Client: What is the target?

Consultant: It is archaeal 30S ribosomal protein S4, part of the small ribosomal subunit; this sequence may cover just one domain.

Client: The target sequence is: MKRKHKTYSRPKRPFEKQRIEEENKVKEEFGLKNKREIWKAEARIKEMREKAKNIISASPEKQKALFDQLKKIGLNVNSVSDILSLTREDYLKRRLQTVLVKKRLAKTAKEARQLIVHKKVIVNGHAVSIPSFVVPVSLEEKIELKPKKAKVKKVKEEKTVGEENA

My starting design, an 86-residue minibinder, is: FSRSERREVKRLLKEVEELVKELGDKEIARVMRFLMDDDMDDDDYYDKLERLITLLIEVISKLSKKKRKRLDKVIDQLQEIVRENE

Predicted starting complex, target first:
Amino acid sequence: MKRKHKTYSRPKRPFEKQRIEEENKVKEEFGLKNKREIWKAEARIKEMREKAKNIISASPEKQKALFDQLKKIGLNVNSVSDILSLTREDYLKRRLQTVLVKKRLAKTAKEARQLIVHKKVIVNGHAVSIPSFVVPVSLEEKIELKPKKAKVKKVKEEKTVGEENA
Amino acid sequence: FSRSERREVKRLLKEVEELVKELGDKEIARVMRFLMDDDMDDDDYYDKLERLITLLIEVISKLSKKKRKRLDKVIDQLQEIVRENE
Repeated sequence: MKRKHKTYSRPKRPFEKQRIEEENKVKEEFGLKNKREIWKAEARIKEMREKAKNIISASPEKQKALFDQLKKIGLNVNSVSDILSLTREDYLKRRLQTVLVKKRLAKTAKEARQLIVHKKVIVNGHAVSIPSFVVPVSLEEKIELKPKKAKVKKVKEEKTVGEENA
Repeated sequence: FSRSERREVKRLLKEVEELVKELGDKEIARVMRFLMDDDMDDDDYYDKLERLITLLIEVISKLSKKKRKRLDKVIDQLQEIVRENE
């Protein structure tokens, strides 16, 4: 069943309308299925900020461990301040759906989502069908597409090439 | 997540453990222990499943060809459950 659109009645309050419009823009920009995916990204960033706050006075070893963990998923942070500056958009950019567009394996976020859901995207030798899959830096260069659908169409083109072209 | 879906995940986790125990990956073991908790709310459970899938994809190439094929099926099944709860 399709997710109910955010087709609620117009917001009764000005702040609610502005928030709804901002969320619609993010949803469209990143090709998200629903606004819950935005709220999950916000929750992830909040969790990272809380971890950073808890380790402000911790040993440099504990701080470095957190920085390395975040760097592994492509969040280039070298200080607690860097983590506190992260945004939900920084997290959304690490989703497989977004990475496919960045690498030009898909033209749009919607196309990327379709490719993923239909198991056309291979990561480290395995089909990943979750658009929200957070791409580790180590796997970013191991993303590829299954090309089978295009080959079927090309066979017909060979028959027409030799007819009348000068 | 339904109770039957969480039961299926537990079954799949037993196969994961068998397939990857030779790797000794402490993070995979930790995440699997969290997923055995019946009282975890759906959002945390979803996140732990996604985390596990990521970890398995990172290590699948370290397994023998036979084990990779078996783990590949498990990852597909875990992904189906995750997508149905997206």

Where does it sit?

Consultant: All structures and outcomes here are computed, not measured. Binder helices 3 and 4 lie against the target's mostly loop-like stretch from V123 to L139, including H126, I130 and F133. Nearby, binder acids pair with target R36, R44 and R113.

Client: What does E58K in helix 3 do?

Consultant: Predicted binding is essentially unchanged. Glutamate rests against target P136 and L139, while lysine keeps only L139. Charge seems to matter little here, and the starting design remains the incumbent.

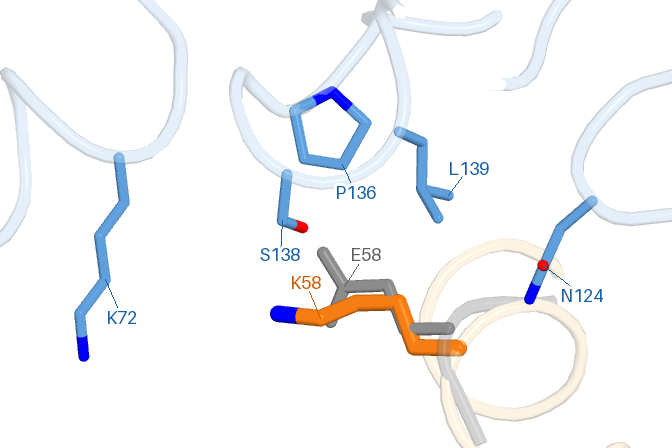
E58K near target P136, S138 and L139, with the old side chain gray, the new one orange and target residues blue. The close-ups each come from a single predicted structure, whose polar contacts are dashed; some don't hold up in repeat predictions, and the text doesn't count them.

Client: And D72H in helix 4?

Consultant: Predicted affinity increases, making this the incumbent. Both side chains hydrogen-bond to and lie against target H126, but a ring may fit it better than a carboxylate. Elsewhere, binder E58 gains a hydrogen bond to target S138, and binder R83 reaches target I130.

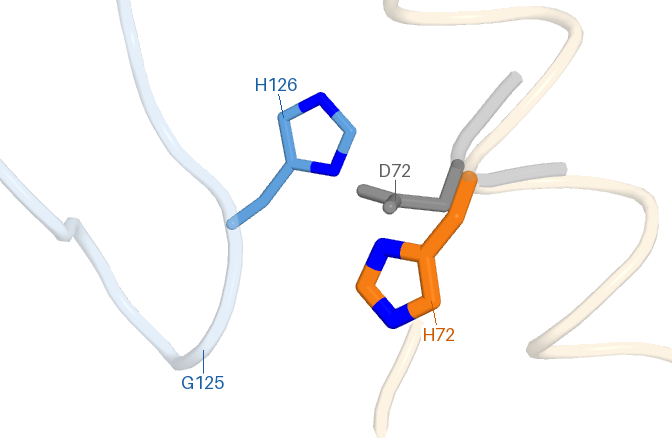
D72H beside target G125 and H126.

Client: What about Y46L+I60Y+R83Q+E86K?

Consultant: That variant is a much poorer predicted binder. L46 remains peripheral, Y60 presses against target G125 and H126, and Q83 largely lets go of target V117, S129 and I130. K86 pairs with target E37 but faces a like charge at R113. Binder D76 and Q79 lose their hydrogen bonds to H126, perhaps through crowding by tyrosine, though no substitution is isolated.

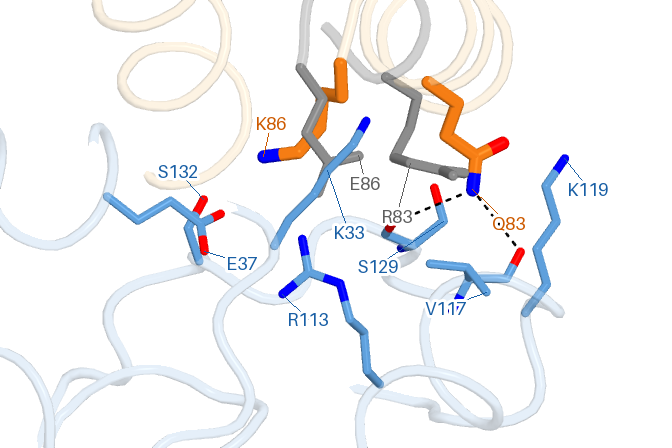
E86K and R83Q with target E37, R113, V117 and S129.

Client: How does I57V in helix 3 fare?

Consultant: It is predicted to boost binding and is carried forward. Valine keeps isoleucine's contacts with target V123, H126 and F133, and the backbone hydrogen bond with N124. Binder I53 now reaches target I130, and binder Q79 gains a hydrogen bond to target S129. The smaller side chain may let the helices settle closer.

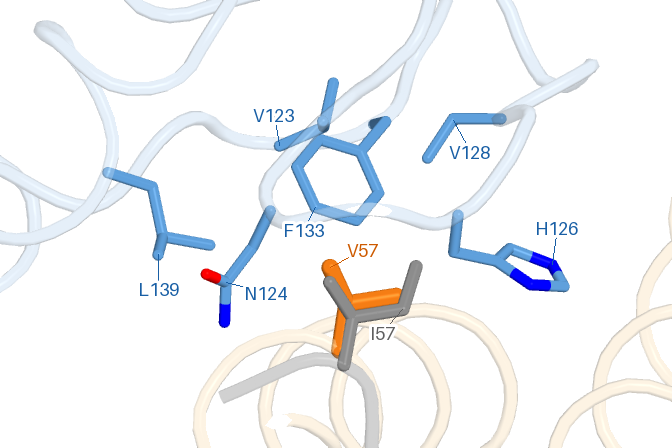
I57V among target V123, H126 and F133.

Client: And V57F?

Consultant: Predicted affinity decreases sharply. Phenylalanine reaches target V128 but gives up V123 and the N124 hydrogen bond, while binder I75 loses target H126. The ring is probably too bulky for this space, so valine stays.

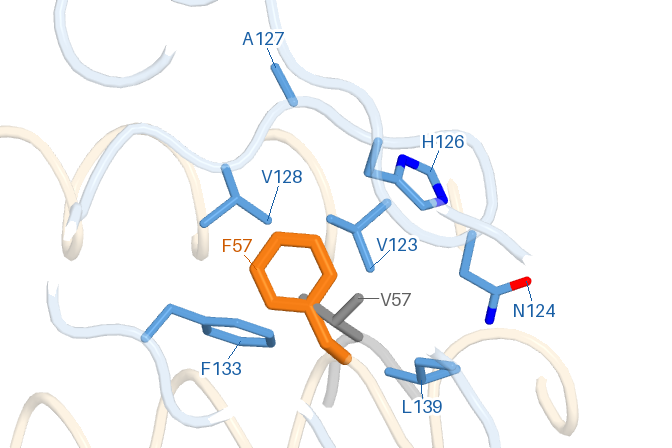
V57F among target V123, H126, V128 and F133.

Client: What happens with T54M+I60L+S61D+I75L?

Consultant: Predicted binding is improved, and the incumbent takes all four. M54 keeps threonine's contacts with target F133 and P136 and extends to I73 and V134, a nonpolar patch suited to a long, flexible side chain. L60 settles against target H126, which L75 touches as isoleucine did. Where serine only grazed target N124, D61 forms a salt bridge with target K142. Binder V57 and D76 lose contact with H126. The added packing and charge pairing plausibly help, but their shares are unknown.

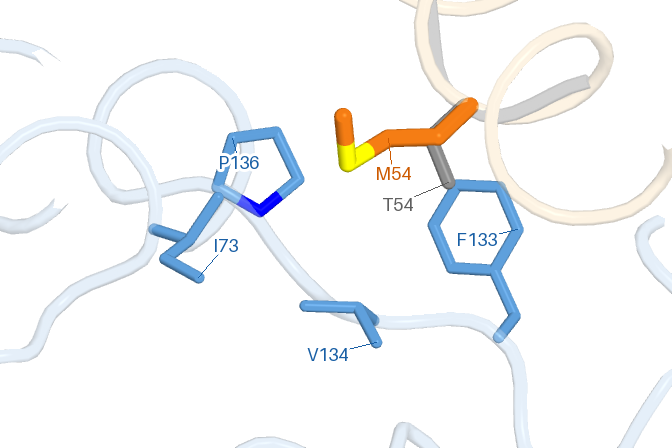
T54M with target I73, F133, V134 and P136.

Client: What about D47M in helix 3?

Consultant: It scores level with the incumbent and is not kept. Methionine still lies against target R44 but cannot form aspartate's salt bridge, suggesting that this pairing adds little.

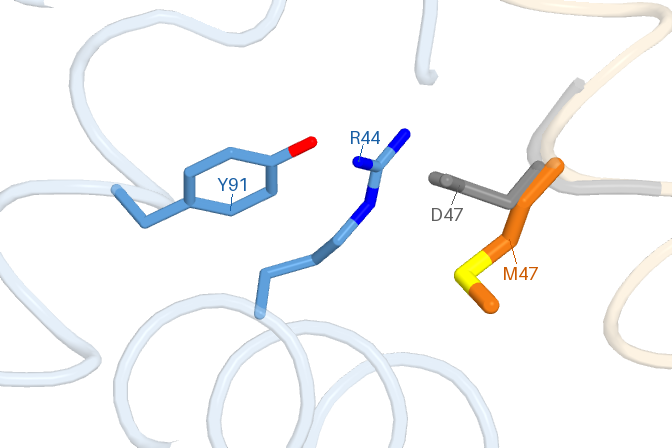
D47M with target R44 and Y91.

Client: And M54L+E58F+D61S+L75H?

Consultant: This variant scores far below the incumbent. L54 no longer reaches target I73 or V134, F58 cannot hydrogen-bond to S138, S61 gives up K142, and H75 leaves H126. Binder H72 and Q79 also lose their hydrogen bonds to H126. Several parts of the interface weaken together, so no single substitution can be blamed.

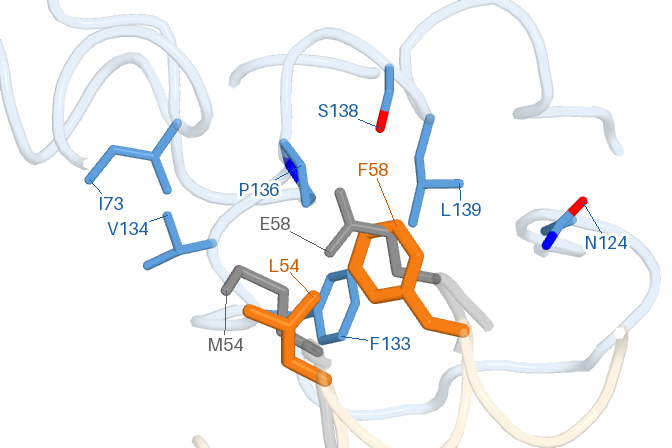
M54L and E58F with target I73, F133, V134, P136 and L139.

Client: How about R51Y+H72T+Q79F+R83Q?

Consultant: Predicted binding is greatly reduced, and the binder shifts on the target. Y51 only grazes target K72, while T72 scarcely reaches target H126. F79 lies against target H126, V128 and I130 but cannot make glutamine's hydrogen bonds to H126, A127 and S129. Q83 hydrogen-bonds to S129 without arginine's packing. Losing the polar contacts around H126 is a plausible cause.

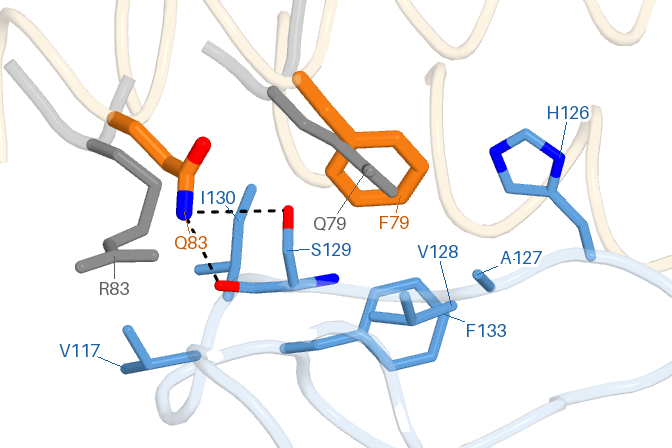
Q79F and R83Q with target V117, H126, V128, S129 and I130.

Client: What does E58A do?

Consultant: Predicted affinity holds steady, as does the incumbent. Alanine loses the hydrogen bond to target S138 and most of the packing against P136 and L139, so those contacts appear dispensable.

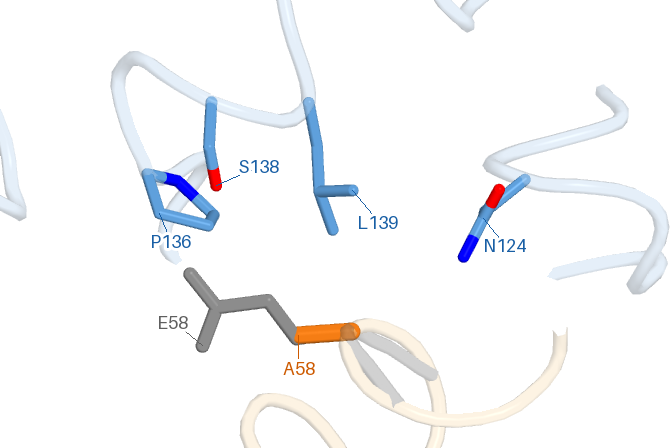
E58A near target P136, S138 and L139.

Client: And D43E+D47E+E58L+R83T?

Consultant: The variant is neither a better nor a poorer predicted binder, and is set aside. E43 loses the salt bridge to target R36, while E47 preserves the one to R44. L58 still touches target P136 and L139, and T83 only brushes target S129. Unless effects cancel, binder D43 and R83 contribute little.

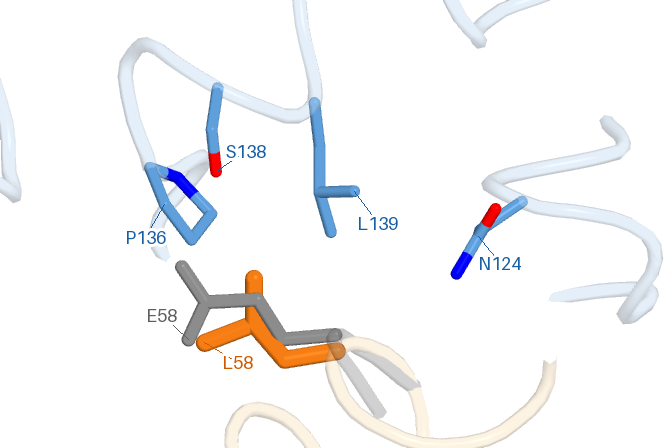
E58L near target P136, S138 and L139.

Client: What about L78M in helix 4?

Consultant: Predicted binding is about the same, so leucine stays. Neither side chain makes lasting contact with the target, and both are similarly nonpolar.

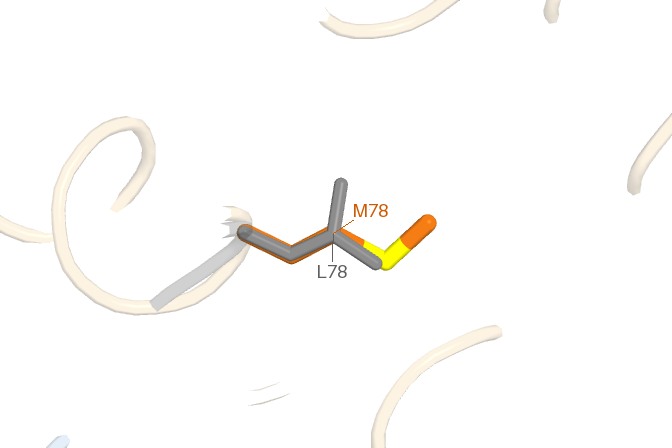
L78M, with no target residue close enough to draw.

Client: And D41R, in a binder loop?

Consultant: It scores alongside the incumbent and is dropped. Neither residue engages the target consistently, which probably explains why reversing the charge makes no difference.

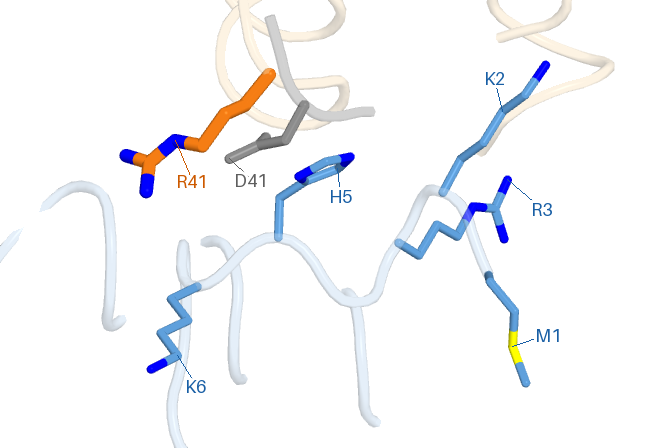
D41R with target M1, K2, R3, H5 and K6.

Client: How does D47Q+E50F+V57L+E58Q fare?

Consultant: It is predicted to diminish binding. Q47 loses the salt bridge to target R44, and Q58 keeps glutamate's contacts; both positions have tolerated change. F50 trades a hydrogen bond to target S132 for packing along S132, F133 and V134. L57, like phenylalanine earlier, leaves target V123 and reaches V128. Positions 50 and 57 are the likelier causes, but this variant cannot separate them.

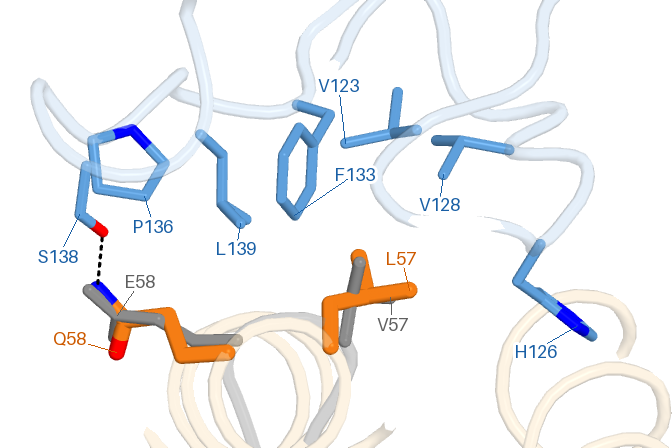
V57L and E58Q with target V123, V128, F133, P136 and S138.

Client: And E50Q+E58M+R83A+E86Q?

Consultant: Predicted affinity is effectively unchanged, and the incumbent stands. Q50 keeps the hydrogen bond to target S132, and M58 rests against P136 and L139. A83 loses steady contact, while Q86 sheds both its salt bridges to target K33 and R113 and its repulsion from E37. The end of helix 4 seems forgiving.

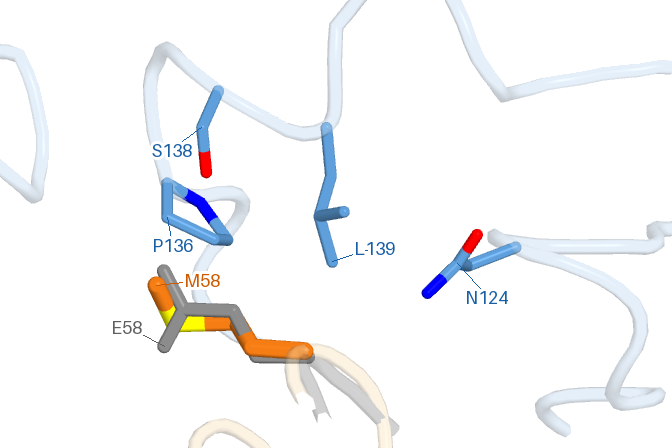
E58M near target P136, S138 and L139.

Client: Which design is best overall?

Consultant: The one carrying T54M+I57V+I60L+S61D+D72H+I75L. It scores far above the start, and its interface is predicted with confidence.

Its sequence is: FSRSERREVKRLLKEVEELVKELGDKEIARVMRFLMDDDMDDDDYYDKLERLIMLLVEVLDKLSKKKRKRLHKVLDQLQEIVRENE

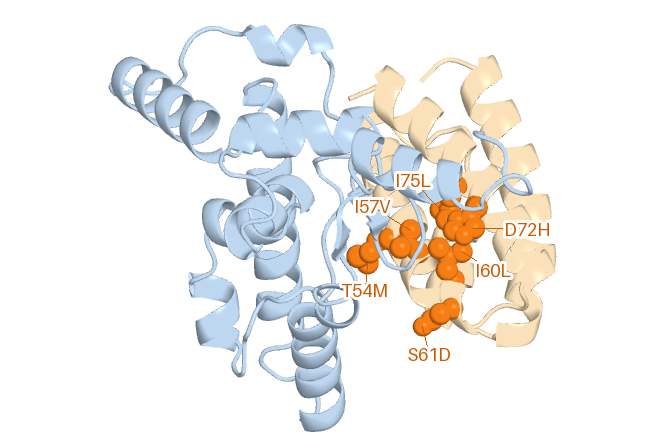
The final complex, with the target pale blue, the binder pale orange and side chains that differ from the start as orange spheres.

Client: So what does this target want from a binder?

Consultant: The predictions favor a close nonpolar fit around target F133, with packing and hydrogen bonds around target H126. On the binder, the clearest preferences are a small, branched valine at 57, against target V123 and F133, and histidine at 72, against H126. Methionine at 54, leucines at 60 and 75, and aspartate at 61 facing target K142 are favored as a group. Glutamine at 79 and a hydrogen-bonding side chain at 50 look worth keeping, though neither is tested alone.

Binder positions 41, 47, 58 and 78 tolerate substitution, as 43, 83 and 86 appear to, so a salt bridge need not mean higher predicted affinity. The predictions argue against bulk at 57 and against combinations that strip the hydrogen bonds from target H126.